The target was a CHC2-type zinc finger domain-containing protein from an unclassified Ruminococcus: MKDRVDLRDLVRYYGLDVDRGGFACCPFHNERNPSFKVCEDHYHCFGCGAHGDYTDFVEKLYGVSNIEAAKKISYDFGVWLFDSEIVTPFNPYQNENE

The starting design was an 81-residue helical minibinder: SPKLSAKELNEVISSLKAVAREAVRIYREKGVGSKEAEEEVERVIERYEKKLKNPRARAIFRDIIEPNLPELRRRLRRQQN

Predicted structure:
Amino acid sequence: MKDRVDLRDLVRYYGLDVDRGGFACCPFHNERNPSFKVCEDHYHCFGCGAHGDYTDFVEKLYGVSNIEAAKKISYDFGVWLFDSEIVTPFNPYQNENE
Amino acid sequence: SPKLSAKELNEVISSLKAVAREAVRIYREKGVGSKEAEEEVERVIERYEKKLKNPRARAIFRDIIEPNLPELRRRLRRQQN
């Protein structure tokens, strides 16, 4: 199996509580009923209509451009492993996200 | 078009992971800082970079590799003491 990023893992990394059915409360509008469906490579909110892929999610969540979203995801998920320890890559874009 | 596709993004991430694994193996076999190791690591980086057709994907790949390679060398040197 190819080593692809699962969007469900990505949205969990960025703070969403995704249930067993792939639903979360949408981060883009105010709701209590989970209407934000996350699949392996795309999402769709049945409440507000927000939809997209990896970079669309990060763009909207952080209010950044597509290229900035791509940089952030590549840093966060392009793990620079070092022996049996996980080495977090130096993020040249860190100050833009803190 | 300005958007990096899901496929292109996953190729960048996969390439970063592959370079890290190969660099660690090369440095452990041949020694951090040896001429042979540095040349071989650069060939690995170039091989994966060449597969990334989108110039924006290549830029992201290099922007992450360049500062992290010296850090990797530094950590591997500490392990050899």
């Amino acid at each position: 199996m190819k080593d692809r990023v699962d969007l469900r893992d990505l949205v969990r990394y960025y703070g969403l509580d995704v249930d067993r059915g792939g639903f979360a409360c949408c981060p883009f509008h105010n709701e209590r009923n989970p209407s934000f469906k996350v699949c392996e490579d795309h999402y769709h909110c049945f409440g507000c209509g927000a939809h997209g892929d990896y970079t669309d999610f990060v763009e909207k969540l952080y209010g950044v451009s597509n290229i900035e979203a791509a940089k952030k995801i590549s840093y966060d998920f392009g793990v620079w492993l070092f022996d049996s320890e996980i080495v977090t890559p130096f993020n040249p874009y860190q100050n833009e996200n803190e | 078009s300005p958007k990096l596709s899901a496929k292109e993004l996953n190729e960048v991430i996969s390439s970063l992971k592959a370079v890290a694994r190969e660099a660690v193996r090369i440095y452990r076999e041949k020694g951090v800082g040896s001429k042979e190791a540095e040349e071989e690591v650069e060939r690995v980086i170039e091989r994966y970079e060449k597969k990334l057709k989108n110039p924006r994907a290549r830029a992201i790949f290099r922007d992450i590799i360049e500062p992290n390679l010296p850090e990797l060398r530094r950590r591997l040197r500490r392990q050899q003491n």

The site was a largely helical face of the target, running from Y54 past A70, S74 and F77 to F82, with R4, V5 and the acidic D53 and D56 along one edge. The binder met it with its N-terminal loop and helices 1 and 3. Every structure and binding effect described here was computed, not measured. Each candidate was made from, and compared with, the best design so far, called the template. Residues belong to the binder unless marked as the target's.

With L4I+I13Y+N68H+R75M, predicted affinity fell sharply. No reliable pose emerged, so the new contacts could not be read. All four original residues had touched the target, with I13 nestled among target V5, S74 and F77. Tyrosine may have been too bulky there, but the blame could not be divided.

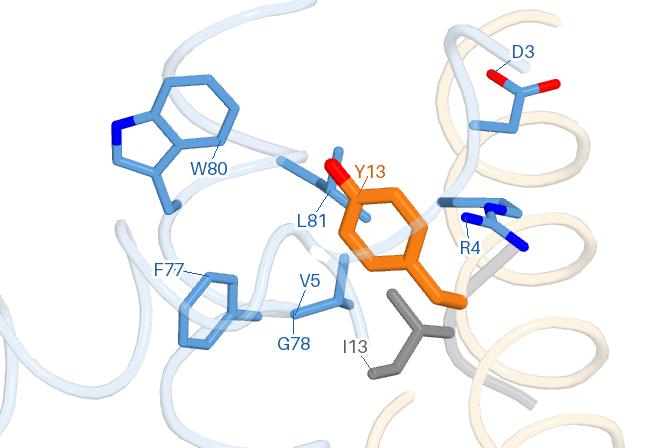
I13Y beside target V5, F77 and G78, with the old side chain gray, the new one orange and target residues blue. Here and below, any dashes link polar atoms that lie close in one sampled model; the text counts only contacts that most of the models share.

V12I+I13F+I60L+N68L was predicted to weaken binding. Position 12 still only grazed target S74, F13 added target I73, and L68 traded a hydrogen bond for contact with target Y75, G78, V79 and F82. The binder shifted, however, and both position 60 and R56 lost target I67, which may have outweighed the gains.

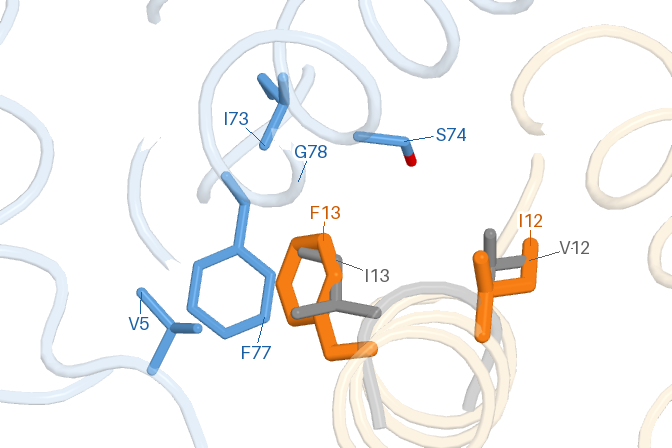
I13F and V12I near target I73, S74 and F77.

Computed binding went far down for L4K+A20G+D63G+L76K. Positions 4, 63 and 76 lost their hold on the target, and G20 only brushed target F82. In the shifted pose, K3 also lost its salt bridges to target D53 and D56. Stripping side chains and charging hydrophobic positions probably loosened both ends of the interface.

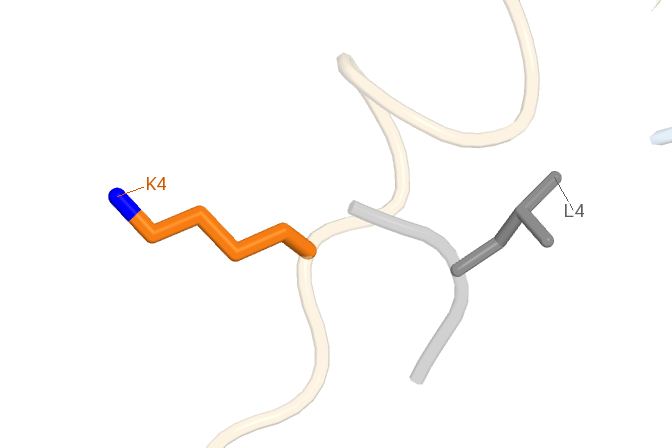
L4K, with the old binder laid onto the new pose and no target residue close enough to draw.

The N10M+N68L candidate was expected to be a stronger binder. N10 had touched target R4 and hydrogen-bonded to the backbone of target V5; methionine lay against both and reached target Y54. L68 gave up a hydrogen bond to the backbone of target F90 and settled on target V79 and F82. Nonpolar side chains plausibly suited these greasy patches better than amides, though neither mutation was tested alone. This became the template.

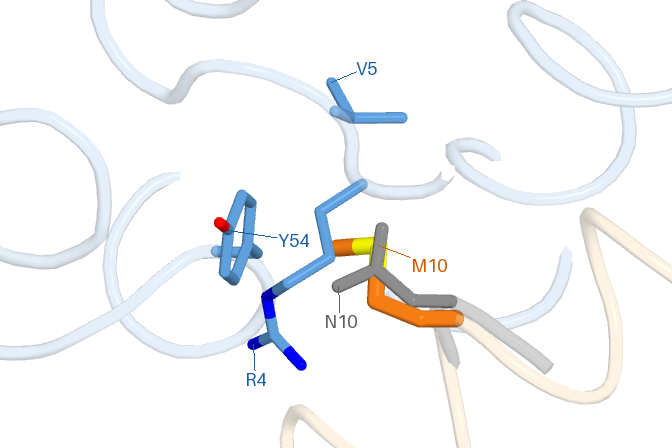
N10M among target R4, V5 and Y54.

I60L alone was predicted to weaken binding greatly. Isoleucine had rested on target I67 and K71, whereas leucine touched target A70 and K71, and R56 lost target I67 too. The two side chains differ only in branching, so shape appeared to matter here. The same loss had accompanied I60L in the earlier combination.

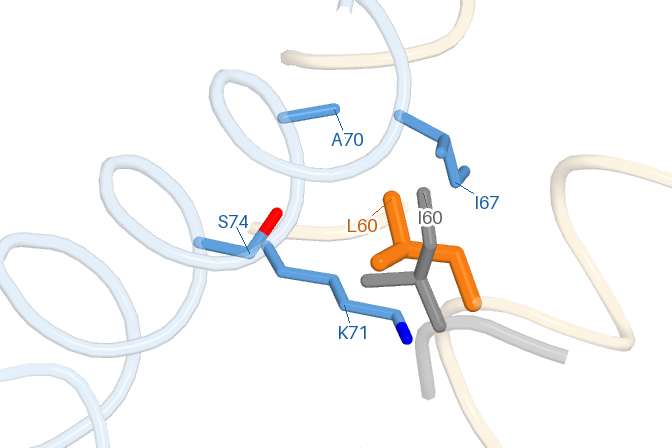
I60L beside target I67, A70 and K71.

A6I+K17T+A20L+V24Y left predicted affinity about where it was. I6 extended from target Y54 to target R4 and D53, while T17 kept target L81 but lost target G78. L20 stayed on target F82, and Y24 found no lasting partner. Gains and losses may have cancelled, and the template was kept.

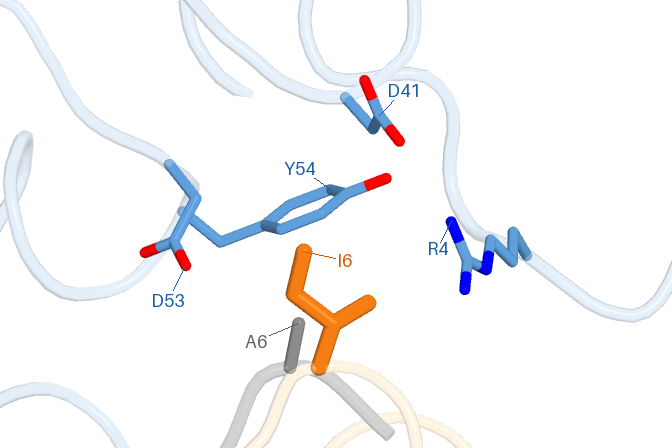
A6I near target R4, D53 and Y54.

For P67F, computed binding went down. Proline had made no steady contact in this template, and phenylalanine reached target Y75. That added contact did not explain the result.

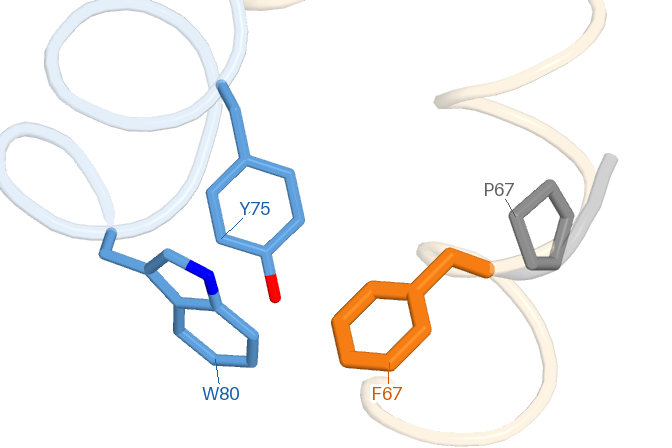
P67F with target Y75 and W80.

L9G+L16Y was expected to be a much weaker binder, and its pose was too uncertain to interpret. L9 had filled a hydrophobic patch formed by target Y54, A70 and I73, and L16 had lain against target S74 and G78. Glycine probably left a hole and destabilized the helix, while tyrosine may have crowded the target's backbone.

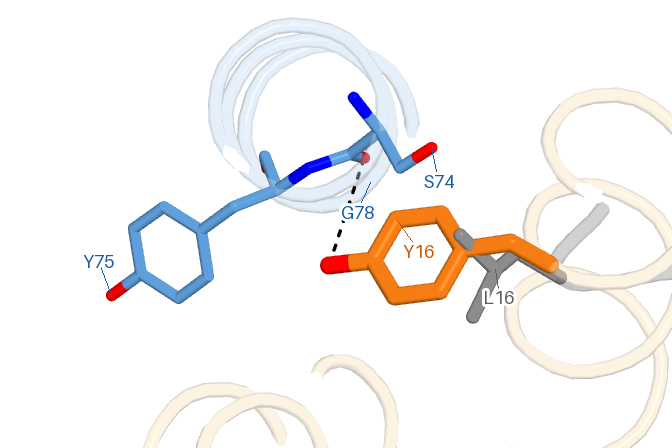
L16Y next to target S74, Y75 and G78.

Predicted affinity dropped steeply with L9M+I13F+I64Y+L68W, which also gave no dependable pose. All four positions had already carried aliphatic side chains in contact with the target, including I64 on target S74 and Y75. Three new aromatic residues were probably more than this close fit could accommodate.

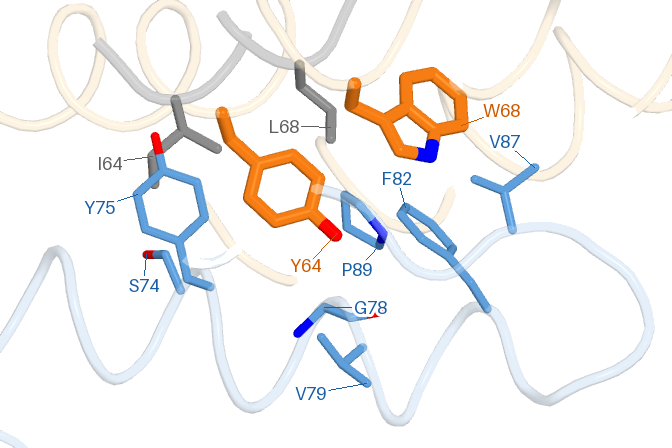
I64Y and L68W near target S74, Y75, V79 and F82.

R75L made no real difference to computed binding. Arginine had touched target V87 and hydrogen-bonded to target T88; leucine touched target I86 instead. Those bonds at the rim therefore seemed replaceable, perhaps because water competes for exposed polar groups. The template retained R75.

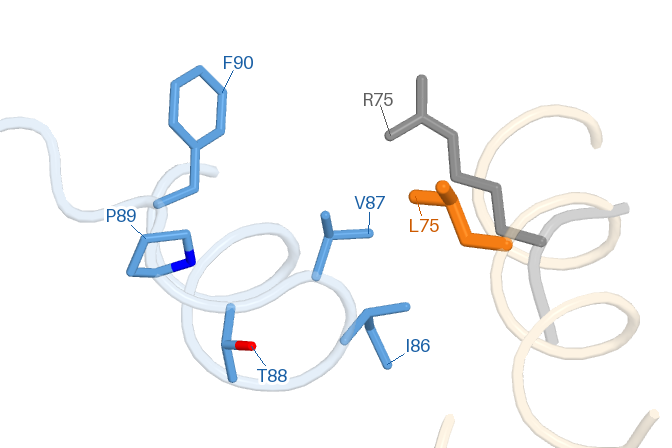
R75L alongside target I86, V87 and T88.

A20L by itself was predicted to strengthen binding. Alanine had reached only target F82, while leucine covered target V79 as well, presumably burying more hydrophobic surface. Its three companions in the earlier combination had apparently masked this benefit. A20L joined the template.

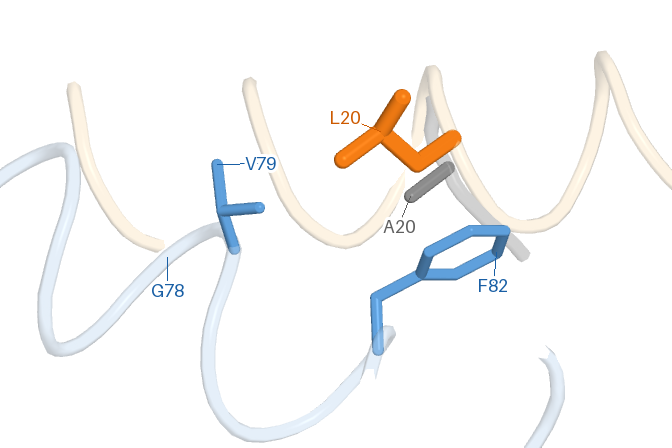
A20L by target G78, V79 and F82.

With K3A+L20P, predicted affinity fell. A3 still touched target N66 but could not form lysine's salt bridges to target D53 and D56. P20 lost target V79 and F82, and proline also tends to disrupt a helix. Either mutation could have accounted for the decline.

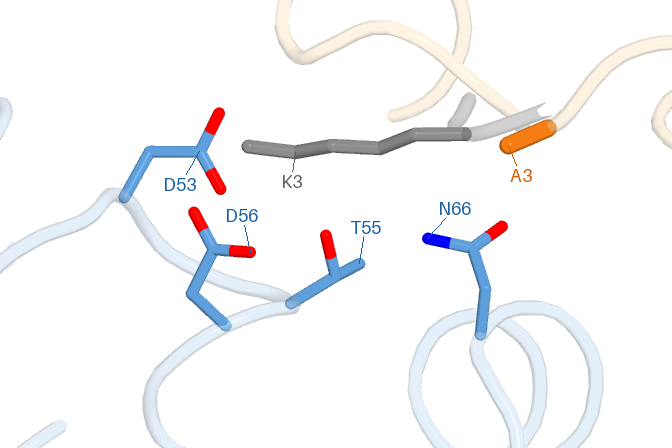
K3A near target D53, D56 and N66.

Computed binding went up for I13L+K17R+E39R+P70A. L13 kept isoleucine's contacts with target S74 and F77. Where K17 had touched target G78, arginine lay along target F77 and L81 and formed a salt bridge with target E85, as did the nearby R21. Positions 39 and 70 stayed away from the target. Arginine's long stem and charged tip offered the likeliest explanation, but it was not isolated. All four mutations were carried forward.

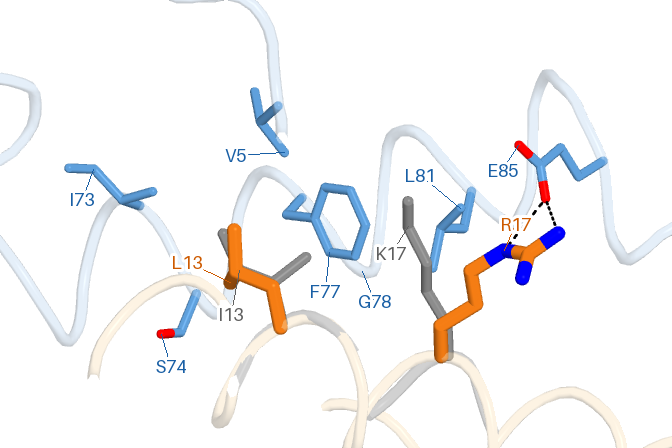
I13L and K17R with target S74, F77, L81 and E85.

L4D+L13A+R17M+L72H was predicted to weaken binding severely. D4 lost the backbone hydrogen bond to target N66, A13 lost target S74, and M17 gave up target F77 and the bridge to target E85. H72 remained on target F82. The binder moved and K3's salt bridges broke, possibly because aspartate was unwelcome near the target's acidic edge.

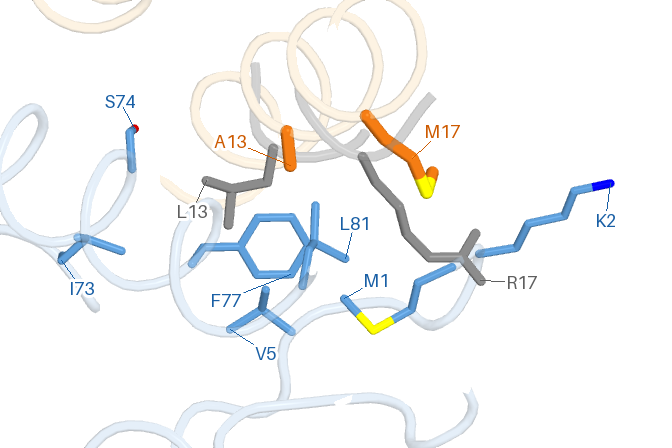
R17M and L13A near target M1, S74, F77 and L81.

The L4N+R75K candidate was expected to be a weaker binder. Lysine preserved what arginine did in this template, touching target F82 and pairing with target D83. N4, like K4 and D4 before it, lost the backbone bond to target N66. That cast suspicion on position 4, where a nonpolar side chain may help seat the loop.

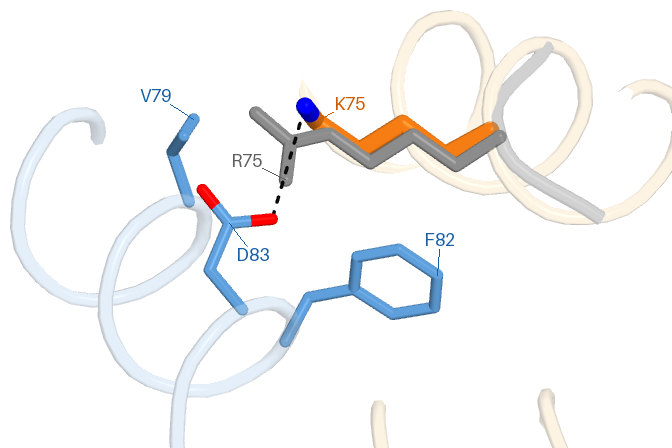
R75K by target F82 and D83, with the old binder laid onto the new pose.

Predicted affinity held steady with P2G. Proline had only skimmed target N66, and glycine did little more, skimming target I67 too. R21 lost its bridge to target E85, which suggested that this bridge was dispensable. The template was unchanged.

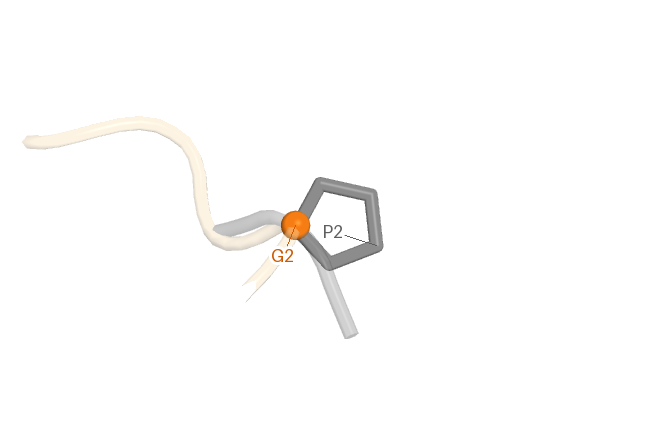
P2G, with no target residue close enough to draw.

P2F+P67G likewise left computed binding essentially unchanged and was not adopted. F2 remained at the fringe of target N66, and G67 kept only a trace of proline's contact with target Y75. Neither position seemed to contribute much.

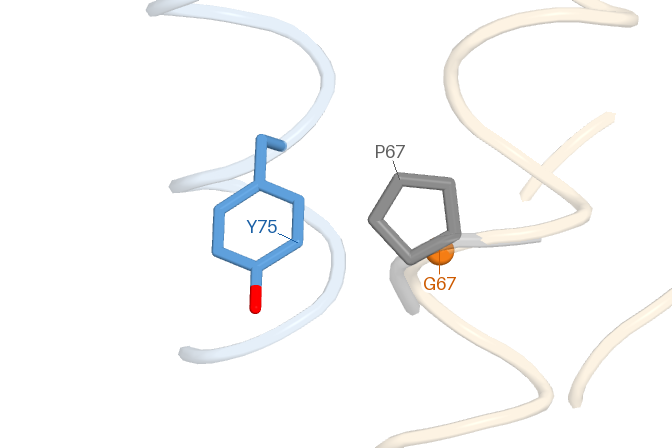
P67G beside target Y75.

L4V was predicted to bind about as well as the template. Valine kept the backbone bond to target N66, added one to target T55, and touched target I67 and A70. The extra contacts brought no clear gain, so L4 stayed, but they fitted the idea that a nonpolar residue seats this loop.

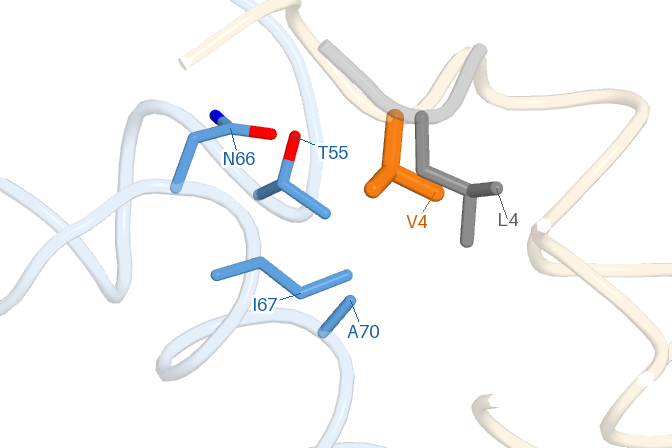
L4V among target T55, N66, I67 and A70.

The best design overall carried N10M+I13L+K17R+A20L+E39R+N68L+P70A. It had a confidently modelled interface and was expected to be a much stronger binder than the start: SPKLSAKELMEVLSSLRAVLREAVRIYREKGVGSKEAEREVERVIERYEKKLKNPRARAIFRDIIEPLLAELRRRLRRQQN

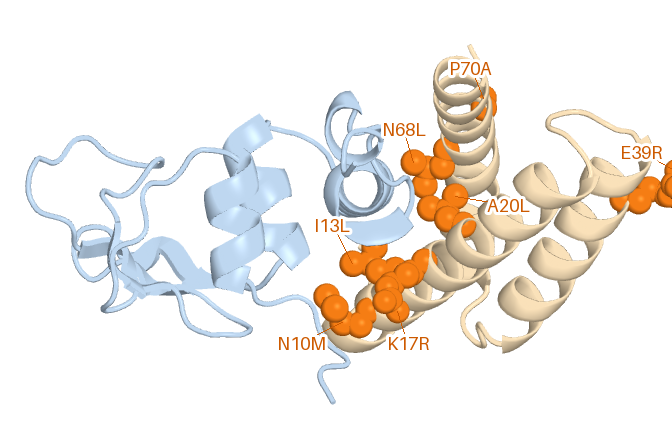
The final complex, with the target pale blue, the binder pale orange and side chains that differ from the start as orange spheres.

The predictions favored a continuous strip of medium-sized nonpolar side chains against this target. On helix 1, that meant L9 and M10 around target Y54, L13 and L16 along target S74, and L20 at target F82. On helix 3, it meant I60 against target I67, I64 on target S74 and Y75, and L68 and L72 on target F82. The clearest evidence, from single mutations, was for leucine over alanine at 20 and isoleucine over leucine at 60. Positive charges suited the acidic margins, with K3 facing target D53 and D56 and R17 facing target E85, although both were only varied in combinations. Position 4 tolerated leucine or valine, while positions 2 and 75 allowed more freedom.

The predictions argued against polar or charged residues at 4, phenylalanine at 67, and glycine or proline in place of helix 1's contact residues. Every candidate that put an aromatic ring at 13, 16, 64 or 68 also had lower predicted affinity, though always alongside other mutations. What they favored was a close aliphatic fit, since additional contacts alone did not reliably raise computed binding.